The target was an ACT domain-containing protein from Eubacteriales, possibly represented by a single domain.

Target sequence: MFVKQLSVFVENKQGALSDVVALLSENGINMRAISIADTQDFGVLRMIVQDCEKAKAVLKAEKVIVAVNEVVAVELADKPGALSEVLKVLSGGGVNVEYMYAFVNPVKQSSACVVLRATDNEKAAGLLKERNIPLISQEELDAI

Starting minibinder sequence: MSEIRRPLRGMTEENLRLIARENPLVYVVRDEEEGEYYIAIRRDRSERAVDLFVEFLELLAEEGELTPENVRRIIRILVRR

This is the structural model for those sequences.
Amino acid sequence: MFVKQLSVFVENKQGALSDVVALLSENGINMRAISIADTQDFGVLRMIVQDCEKAKAVLKAEKVIVAVNEVVAVELADKPGALSEVLKVLSGGGVNVEYMYAFVNPVKQSSACVVLRATDNEKAAGLLKERNIPLISQEELDAI
Amino acid sequence: MSEIRRPLRGMTEENLRLIARENPLVYVVRDEEEGEYYIAIRRDRSERAVDLFVEFLELLAEEGELTPENVRRIIRILVRR
Repeated sequence: MFVKQLSVFVENKQGALSDVVALLSENGINMRAISIADTQDFGVLRMIVQDCEKAKAVLKAEKVIVAVNEVVAVELADKPGALSEVLKVLSGGGVNVEYMYAFVNPVKQSSACVVLRATDNEKAAGLLKERNIPLISQEELDAI
Repeated sequence: MSEIRRPLRGMTEENLRLIARENPLVYVVRDEEEGEYYIAIRRDRSERAVDLFVEFLELLAEEGELTPENVRRIIRILVRR
């Protein structure tokens, strides 16, 4: 029902972000999506990767501060209003979306996907399923 | 003087102790009526920065990764001038 997201603490200094990305790339970890929540002093790099446990281990071995959390991945129909429909379903059910970012579905490259974190991920997933809005599973992400 | 308070959830007693002892500009307050804990930050930071910081602390705690070293490193950046 949910997919795993890496959340990586990055200090705002030269090279910090690129070092994390390079470390994952050098260890053969394929990144599906990336987003940074940035502030003046630090940021949190949010990523969807194929092998989340390996990525976490690689980062920890290099003393990078990382956590793994769950997010909801939603397949968007390739038409106007697809995202608006998702947001209306969640808002109508009283679910707040804390953040979202896009990634390209590796199985169907013609469709877009959105990763979102809600205050209540289980309720969010339930509301979307009731409306037959397709969710992307961790198994589907891992099967590329 | 600016101080931002946010609820701090999912913390063990050890987690709270580590956070509270690291820097005098960051401390933990217990709401006696509700039994909830709040982190208080006496540093001029945006609410966005504090929200992101708290989110990340809670993620680390959930995974058992809120170690003394991680707490020291993260709080140092938050209170740095």

All structures and binding outcomes described here were predicted by computation, and none was measured experimentally.

## Round 1: Position 63

Mutating glutamate 63 to aspartate in the binder's second helix was expected to enhance affinity, and this design became the incumbent. Like glutamate, aspartate formed a salt bridge with target Lys56, lay against Ala67 and Val68, and hydrogen-bonded to the Val68 backbone. Binder Glu65 gained packing against target Lys56 and Lys60, while binder Phe56 lost target Val66. The shorter acid may have seated the adjoining loop more closely.

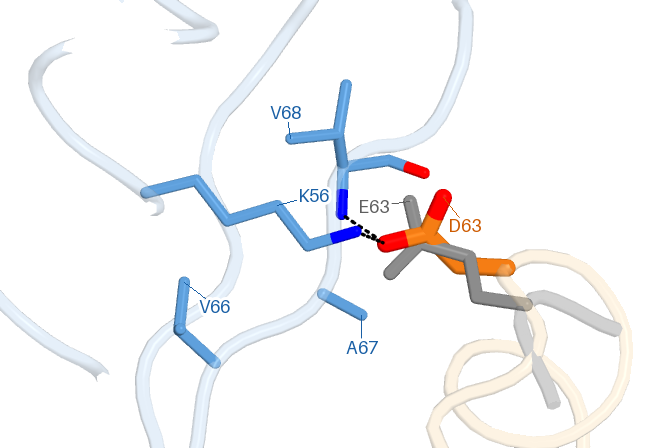
Glutamate 63 (gray) to aspartate (orange), with target Lys56, Val66, Ala67 and Val68 in blue. These views use one predicted model apiece and draw its polar contacts as dashes; the text follows the consensus of the predictions, so the two can differ.

## Round 2: Position 78

With leucine 78 to lysine, in the third helix, the modelled interaction became far weaker. Leucine had only grazed target Phe42, and lysine scarcely reached target Asp41, but binder Arg80 lost its salt bridge to target Glu11. Replacing a hydrophobic side chain with a charged one may have disturbed the helix's position.

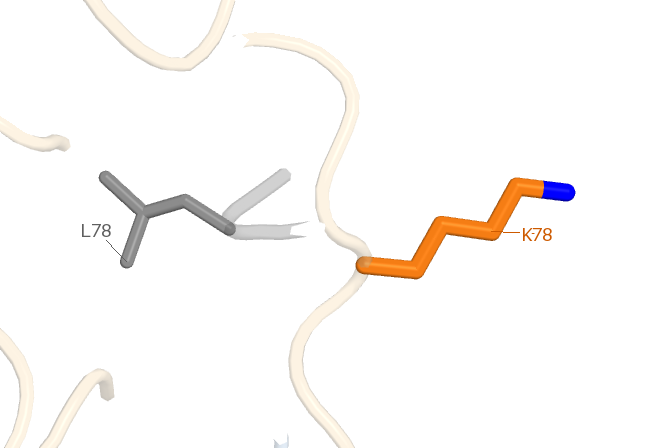
Leucine 78 to lysine, with the old binder overlaid on the new pose and no target residue near enough to draw.

## Round 3: Positions 49, 62, 74 and 78

A variant combining alanine 49 to leucine, glutamate 62 to aspartate, isoleucine 74 to phenylalanine and leucine 78 to histidine was predicted to bind much worse. Leu49 extended from target Thr39 to Asp41 and Phe42, and Phe74 and His78 also met Phe42, while position 62 lost a marginal contact with target Arg117. The binder's Arg80 bridge again disappeared. Crowding around target Phe42 was plausible, although no mutation could be singled out.

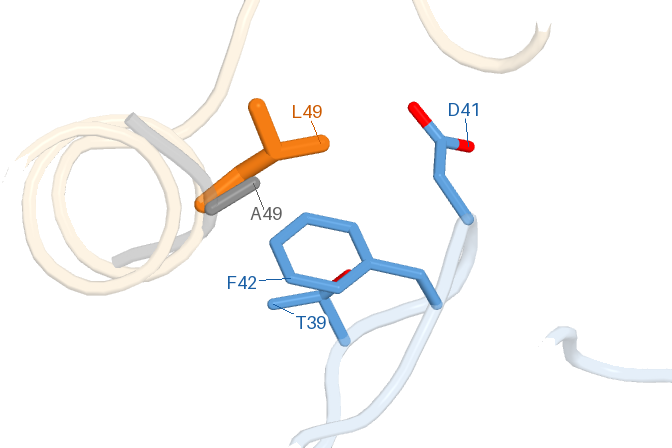
Alanine 49 to leucine, beside target Thr39, Asp41 and Phe42.

## Round 4: Position 56

Changing phenylalanine 56 to methionine in the second helix left predicted affinity about the same, and the incumbent stayed. Methionine retained the target's strand residues Ser7, Phe9 and Val44 but lost Val8 and Ile65. Binder Leu52, Leu60 and Ile74 made new contacts that perhaps compensated, and an aromatic ring appeared dispensable here.

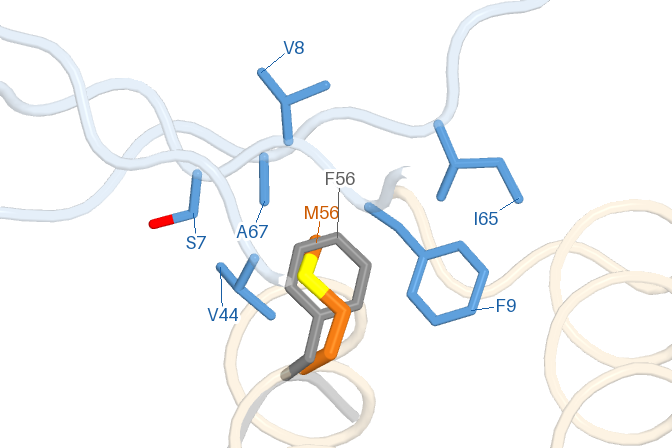
Phenylalanine 56 to methionine, among target Ser7, Val8, Phe9, Val44, Ile65 and Ala67.

## Round 5: Position 70

Replacing asparagine 70 with methionine in the third helix was expected to reduce affinity. Both residues rested on target Ile65, and binder Leu60 and Ile74 even gained contacts, so the interface offered no clear explanation.

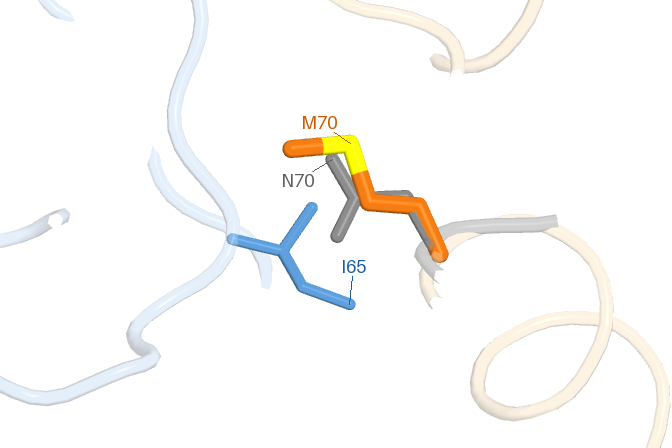
Asparagine 70 to methionine, next to target Ile65.

## Round 6: Position 73

The mutation of arginine 73 to alanine, also in the third helix, made little difference to modelled binding and was not retained. It removed a hydrogen bond to the backbone of target Lys63 and most of the contact with target Ile65, which binder Ile74 now touched. That hydrogen bond apparently contributed little.

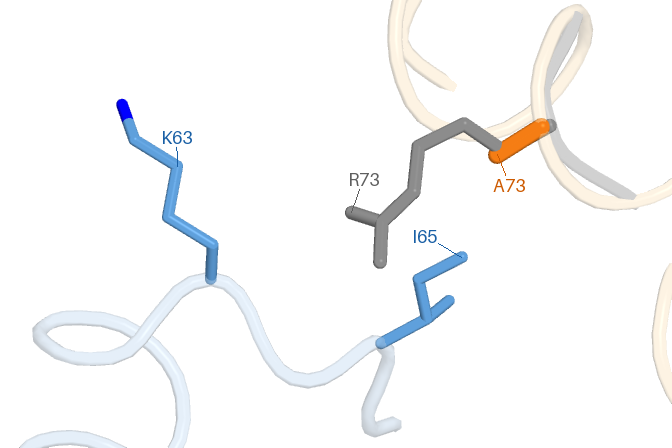
Arginine 73 to alanine, near target Lys63 and Ile65.

## Round 7: Position 59

After leucine 59 to alanine in the second helix, the design was predicted to bind about as well as the incumbent, which remained. Packing against target Asn69 gave way to a backbone hydrogen bond with the same residue, suggesting that bulk was unnecessary here.

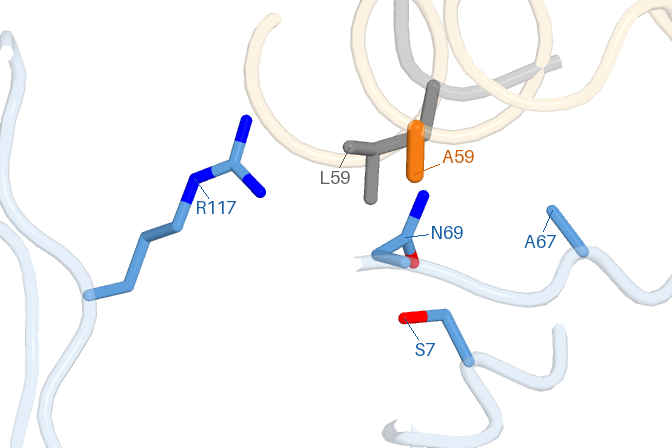
Leucine 59 to alanine, with target Ser7, Ala67, Asn69 and Arg117.

## Round 8: Positions 55, 60, 65 and 77

Together, glutamate 55 to glutamine, leucine 60 to phenylalanine, glutamate 65 to aspartate and isoleucine 77 to glutamate were expected to reduce affinity sharply. The binder could not be placed reliably, leaving its new contacts unknown. Previously, Glu55 had paired with target Arg46, Glu65 with Lys56 and Lys60, and Leu60 had touched Ile65. Ile77 had lain against target Phe9, Glu11, Asp41 and Phe42, an aromatic and acidic setting probably ill suited to glutamate, though its effect was not isolated.

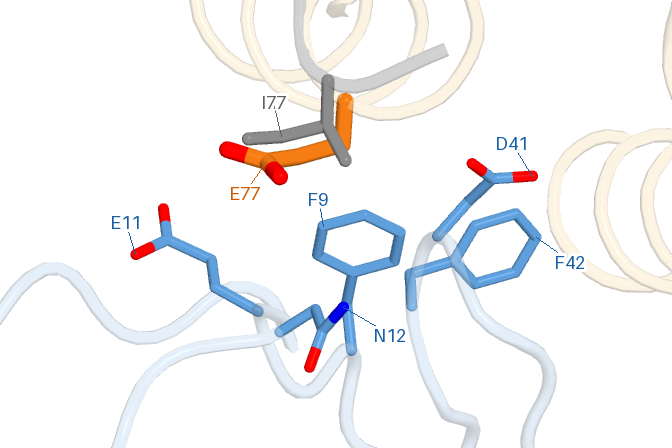
Isoleucine 77 to glutamate, with target Phe9, Glu11, Asn12, Asp41 and Phe42.

## Round 9: Positions 52, 53, 55 and 80

The combination of leucine 52 to alanine, phenylalanine 53 to proline, glutamate 55 to proline and arginine 80 to glutamate greatly weakened the modelled interaction. Position 52 lost target Ala37, Phe42 and Val44, and the salt bridges to target Arg46 and Glu11 vanished. Although Pro53 touched target Phe42, binder residues 45, 48 and 49 lost their contacts. Prolines, which cannot donate backbone hydrogen bonds, may have distorted the second helix.

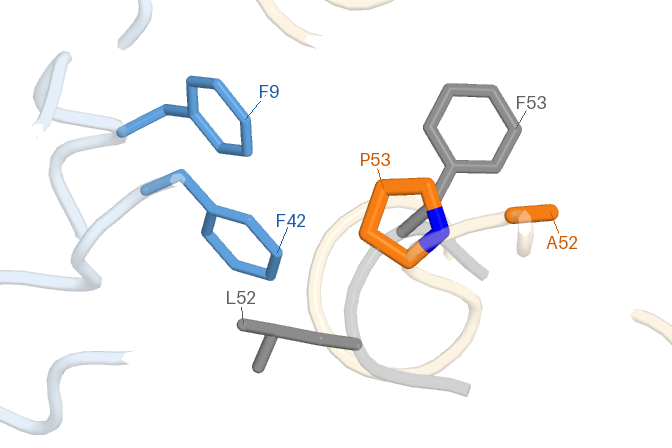
Leucine 52 to alanine and phenylalanine 53 to proline near target Phe9 and Phe42, with the old binder overlaid on the new pose.

## Round 10: Positions 27, 39, 45 and 74

Introducing tyrosine 27 to arginine, isoleucine 39 to valine, arginine 45 to isoleucine and isoleucine 74 to methionine produced no clear change in predicted affinity, so the incumbent stood. The binder's strand positions 27 and 39 had no stable target contact. Loop position 45 lost its salt bridge to target Asp41, while Met74 kept target Phe9 and added Ile65. Gains and losses may have cancelled.

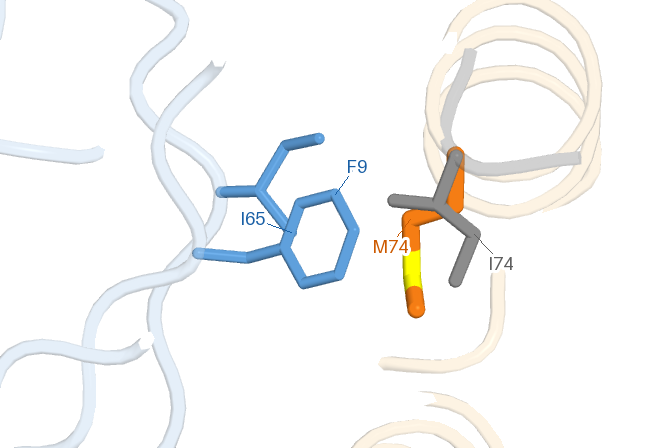
Isoleucine 74 to methionine, beside target Phe9 and Ile65.

## Round 11: Positions 34, 47, 56 and 74

With glutamate 34 to serine, glutamate 47 to proline, phenylalanine 56 to methionine and isoleucine 74 to methionine, the design was predicted to bind better and became the incumbent. Positions 34 and 47 made no lasting target contact. Met56 kept target Ser7, Val8, Phe9 and Val44 and exchanged Ile65 for Val66, while Met74 spanned Phe9 and Ile65. Binder Ala49 gained target Phe42, and Phe53 engaged Phe9 and Phe42.

The flexible methionines may have fitted this hydrophobic surface jointly, and proline near the start of the second helix may have steadied it. Since Met56 alone had been neutral, the credit belonged to the combination.

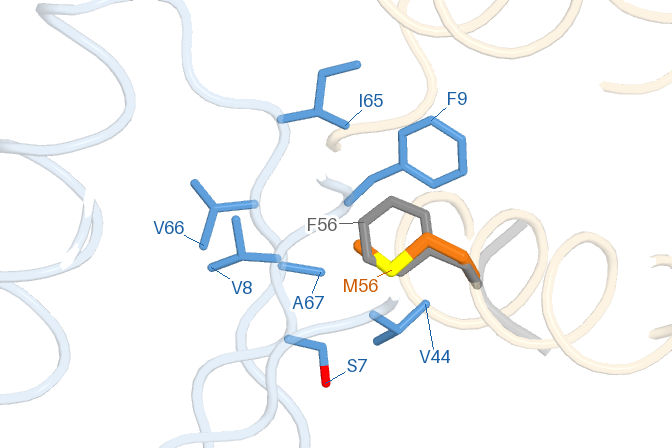
Phenylalanine 56 to methionine, with target Ser7, Val8, Phe9, Val44, Ile65, Val66 and Ala67.

## Round 12: Positions 47, 56, 63 and 74

Reverting proline 47 to glutamate, methionine 56 to phenylalanine, aspartate 63 to glutamate and methionine 74 to isoleucine weakened the modelled interaction. The restored residues kept their partners, and Phe56 added target Ile65, but binder Ala49 and Phe53 lost their packing on the target's phenylalanines. Only Ser34 still differed from the start, and it apparently could not sustain the improvement alone.

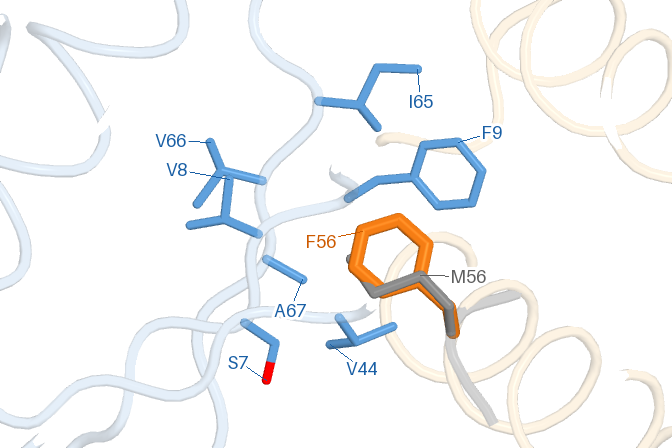
Methionine 56 to phenylalanine, with target Ser7, Val8, Phe9, Val44, Ile65, Val66 and Ala67.

## Round 13: Position 73

Substituting arginine 73 with histidine was expected to leave affinity essentially unchanged, and the incumbent was kept. Histidine still met target Ile65 but lacked the hydrogen bond to the Lys63 backbone, again suggesting that this bond was expendable.

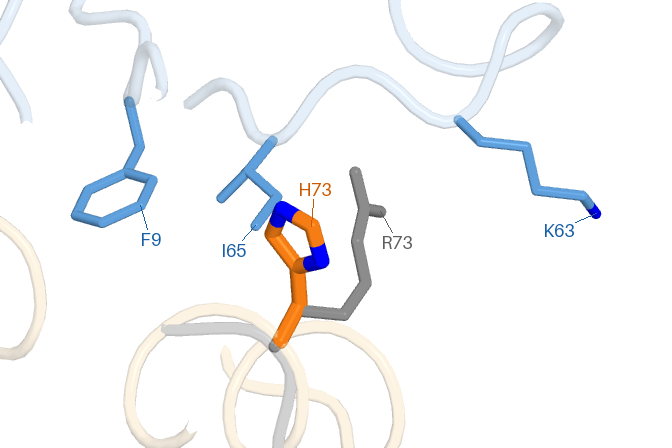
Arginine 73 to histidine, near target Phe9, Lys63 and Ile65.

## Round 14: Position 73

For arginine 73 to valine, predicted binding stayed level with the incumbent, which was retained. Valine lay against target Ile65 and could not hydrogen-bond through its side chain. The position thus seemed tolerant of different sizes and polarities.

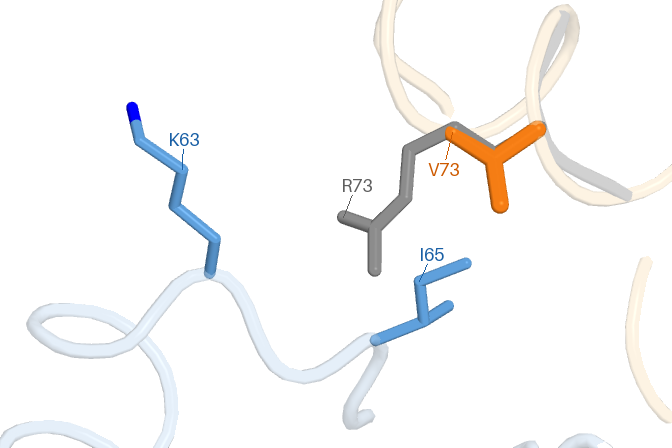
Arginine 73 to valine, near target Lys63 and Ile65.

## Round 15: Position 59

Changing leucine 59 to isoleucine had little effect on the modelled interaction and was not adopted. The isomer kept target Asn69 and added Ser7, while binder Met56 lost target Val66, perhaps an even exchange.

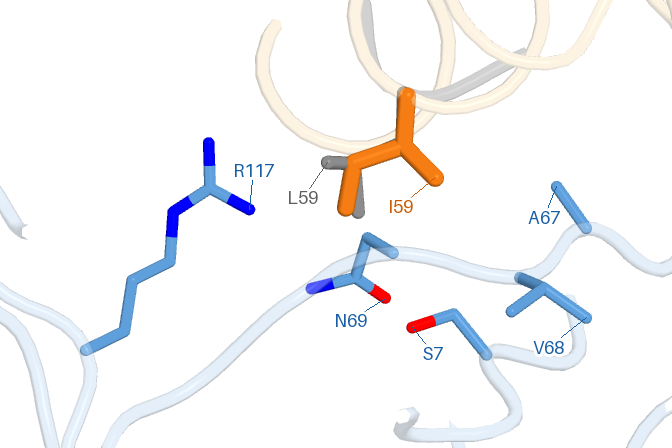
Leucine 59 to isoleucine, with target Ser7, Ala67, Val68, Asn69 and Arg117.

## Round 16: Position 62

With glutamate 62 to glutamine in the second helix, expected affinity held steady, as did the incumbent. Neither residue consistently touched the target. Binder Glu55 gained a salt bridge to target Arg117 without evident benefit.

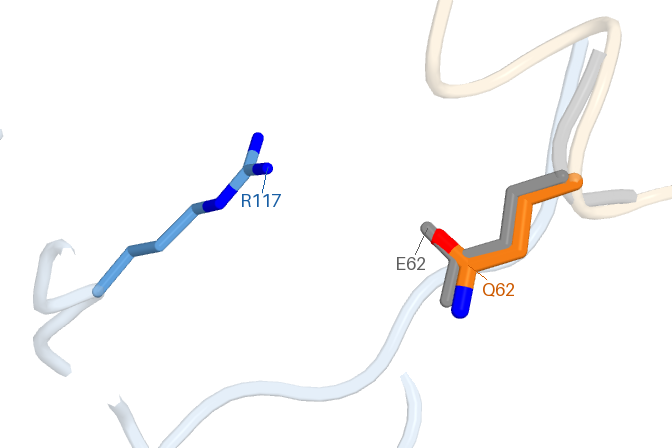
Glutamate 62 to glutamine, with target Arg117.

## Round 17: Positions 48, 49, 52 and 53

A design carrying arginine 48 to asparagine, alanine 49 to asparagine, leucine 52 to isoleucine and phenylalanine 53 to tyrosine was predicted to bind far worse. Position 48 traded a hydrogen bond with the backbone of target Asp38 for one with Gln40, and Asn49 only brushed target Thr39 and Phe42. Ile52 and Tyr53 kept their partners, but binder Arg45 lost its salt bridge and Glu55 approached the like-charged target Glu98. Added polarity beside target Phe42 may have contributed.

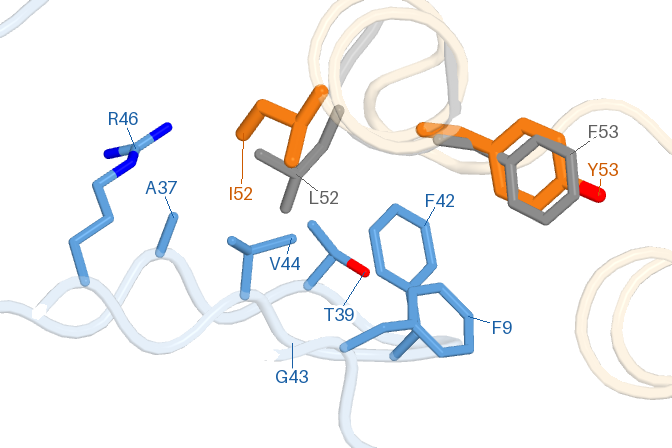
Leucine 52 to isoleucine and phenylalanine 53 to tyrosine, with target Phe9, Ala37, Thr39, Phe42, Gly43, Val44 and Arg46.

## Round 18: Positions 51, 56, 63 and 73

Combining aspartate 51 to glutamate, methionine 56 to leucine, aspartate 63 to glutamine and arginine 73 to lysine was expected to reduce affinity. Position 51 stayed clear of the target, and Lys73 lost the hydrogen bond to target Lys63. Leu56 no longer reached target Val8, Val44 or Val66, and neutral Gln63 could not form the salt bridge with target Lys56. Thinner packing at position 56 was a plausible but unproven cause.

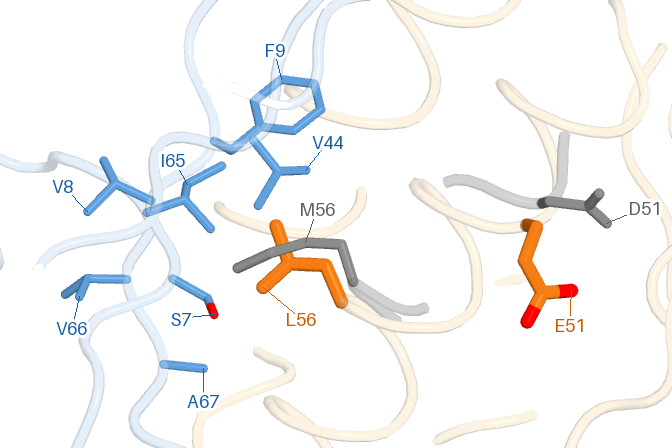
Methionine 56 to leucine and aspartate 51 to glutamate, with target Ser7, Val8, Phe9, Val44, Ile65, Val66 and Ala67.

## Round 19: Position 63

Mutating aspartate 63 to asparagine left the modelled interaction about as strong, and the incumbent remained. A hydrogen bond replaced the salt bridge to target Lys56, while the contacts with Ala67 and Val68 persisted. Length therefore seemed to matter more than charge.

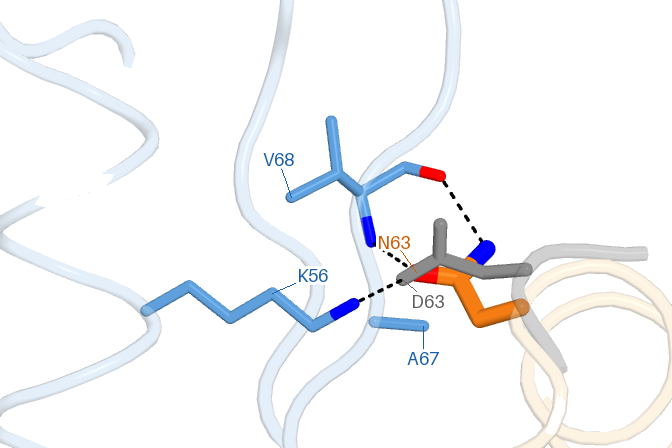
Aspartate 63 to asparagine, beside target Lys56, Ala67 and Val68.

## The preferred design

The best design came from round 11, carried Ser34, Pro47, Met56, Asp63 and Met74, and was predicted to bind far better than the start.

Final sequence: MSEIRRPLRGMTEENLRLIARENPLVYVVRDEESGEYYIAIRRDRSPRAVDLFVEMLELLAEDGELTPENVRRMIRILVRR

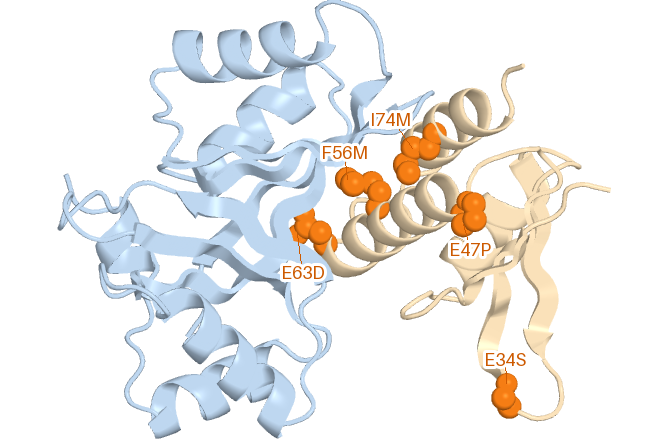
The final complex, with the target pale blue, the binder pale orange and side chains differing from the start as orange spheres.

The predictions favored hydrophobic side chains at binder positions 52, 53, 56, 74 and 77, covering target Phe9, Phe42, Val44 and Ile65, with methionines at 56 and 74 alongside Pro47. They also favored a short acid or amide at 63, Asn70 over methionine, and retention of Leu78. The preferred design kept salt bridges from binder Glu55, Glu65 and Arg80 to target Arg46, Lys56 and Lys60, and Glu11, respectively, although none was tested alone. Positions 59, 62 and 73 tolerated change.

The clearest substitution to avoid was lysine at 78. Larger residues at 49, prolines within the second helix, leucine at 56 and an acid at 77 also accompanied weaker predicted binding, but only in combination with other mutations.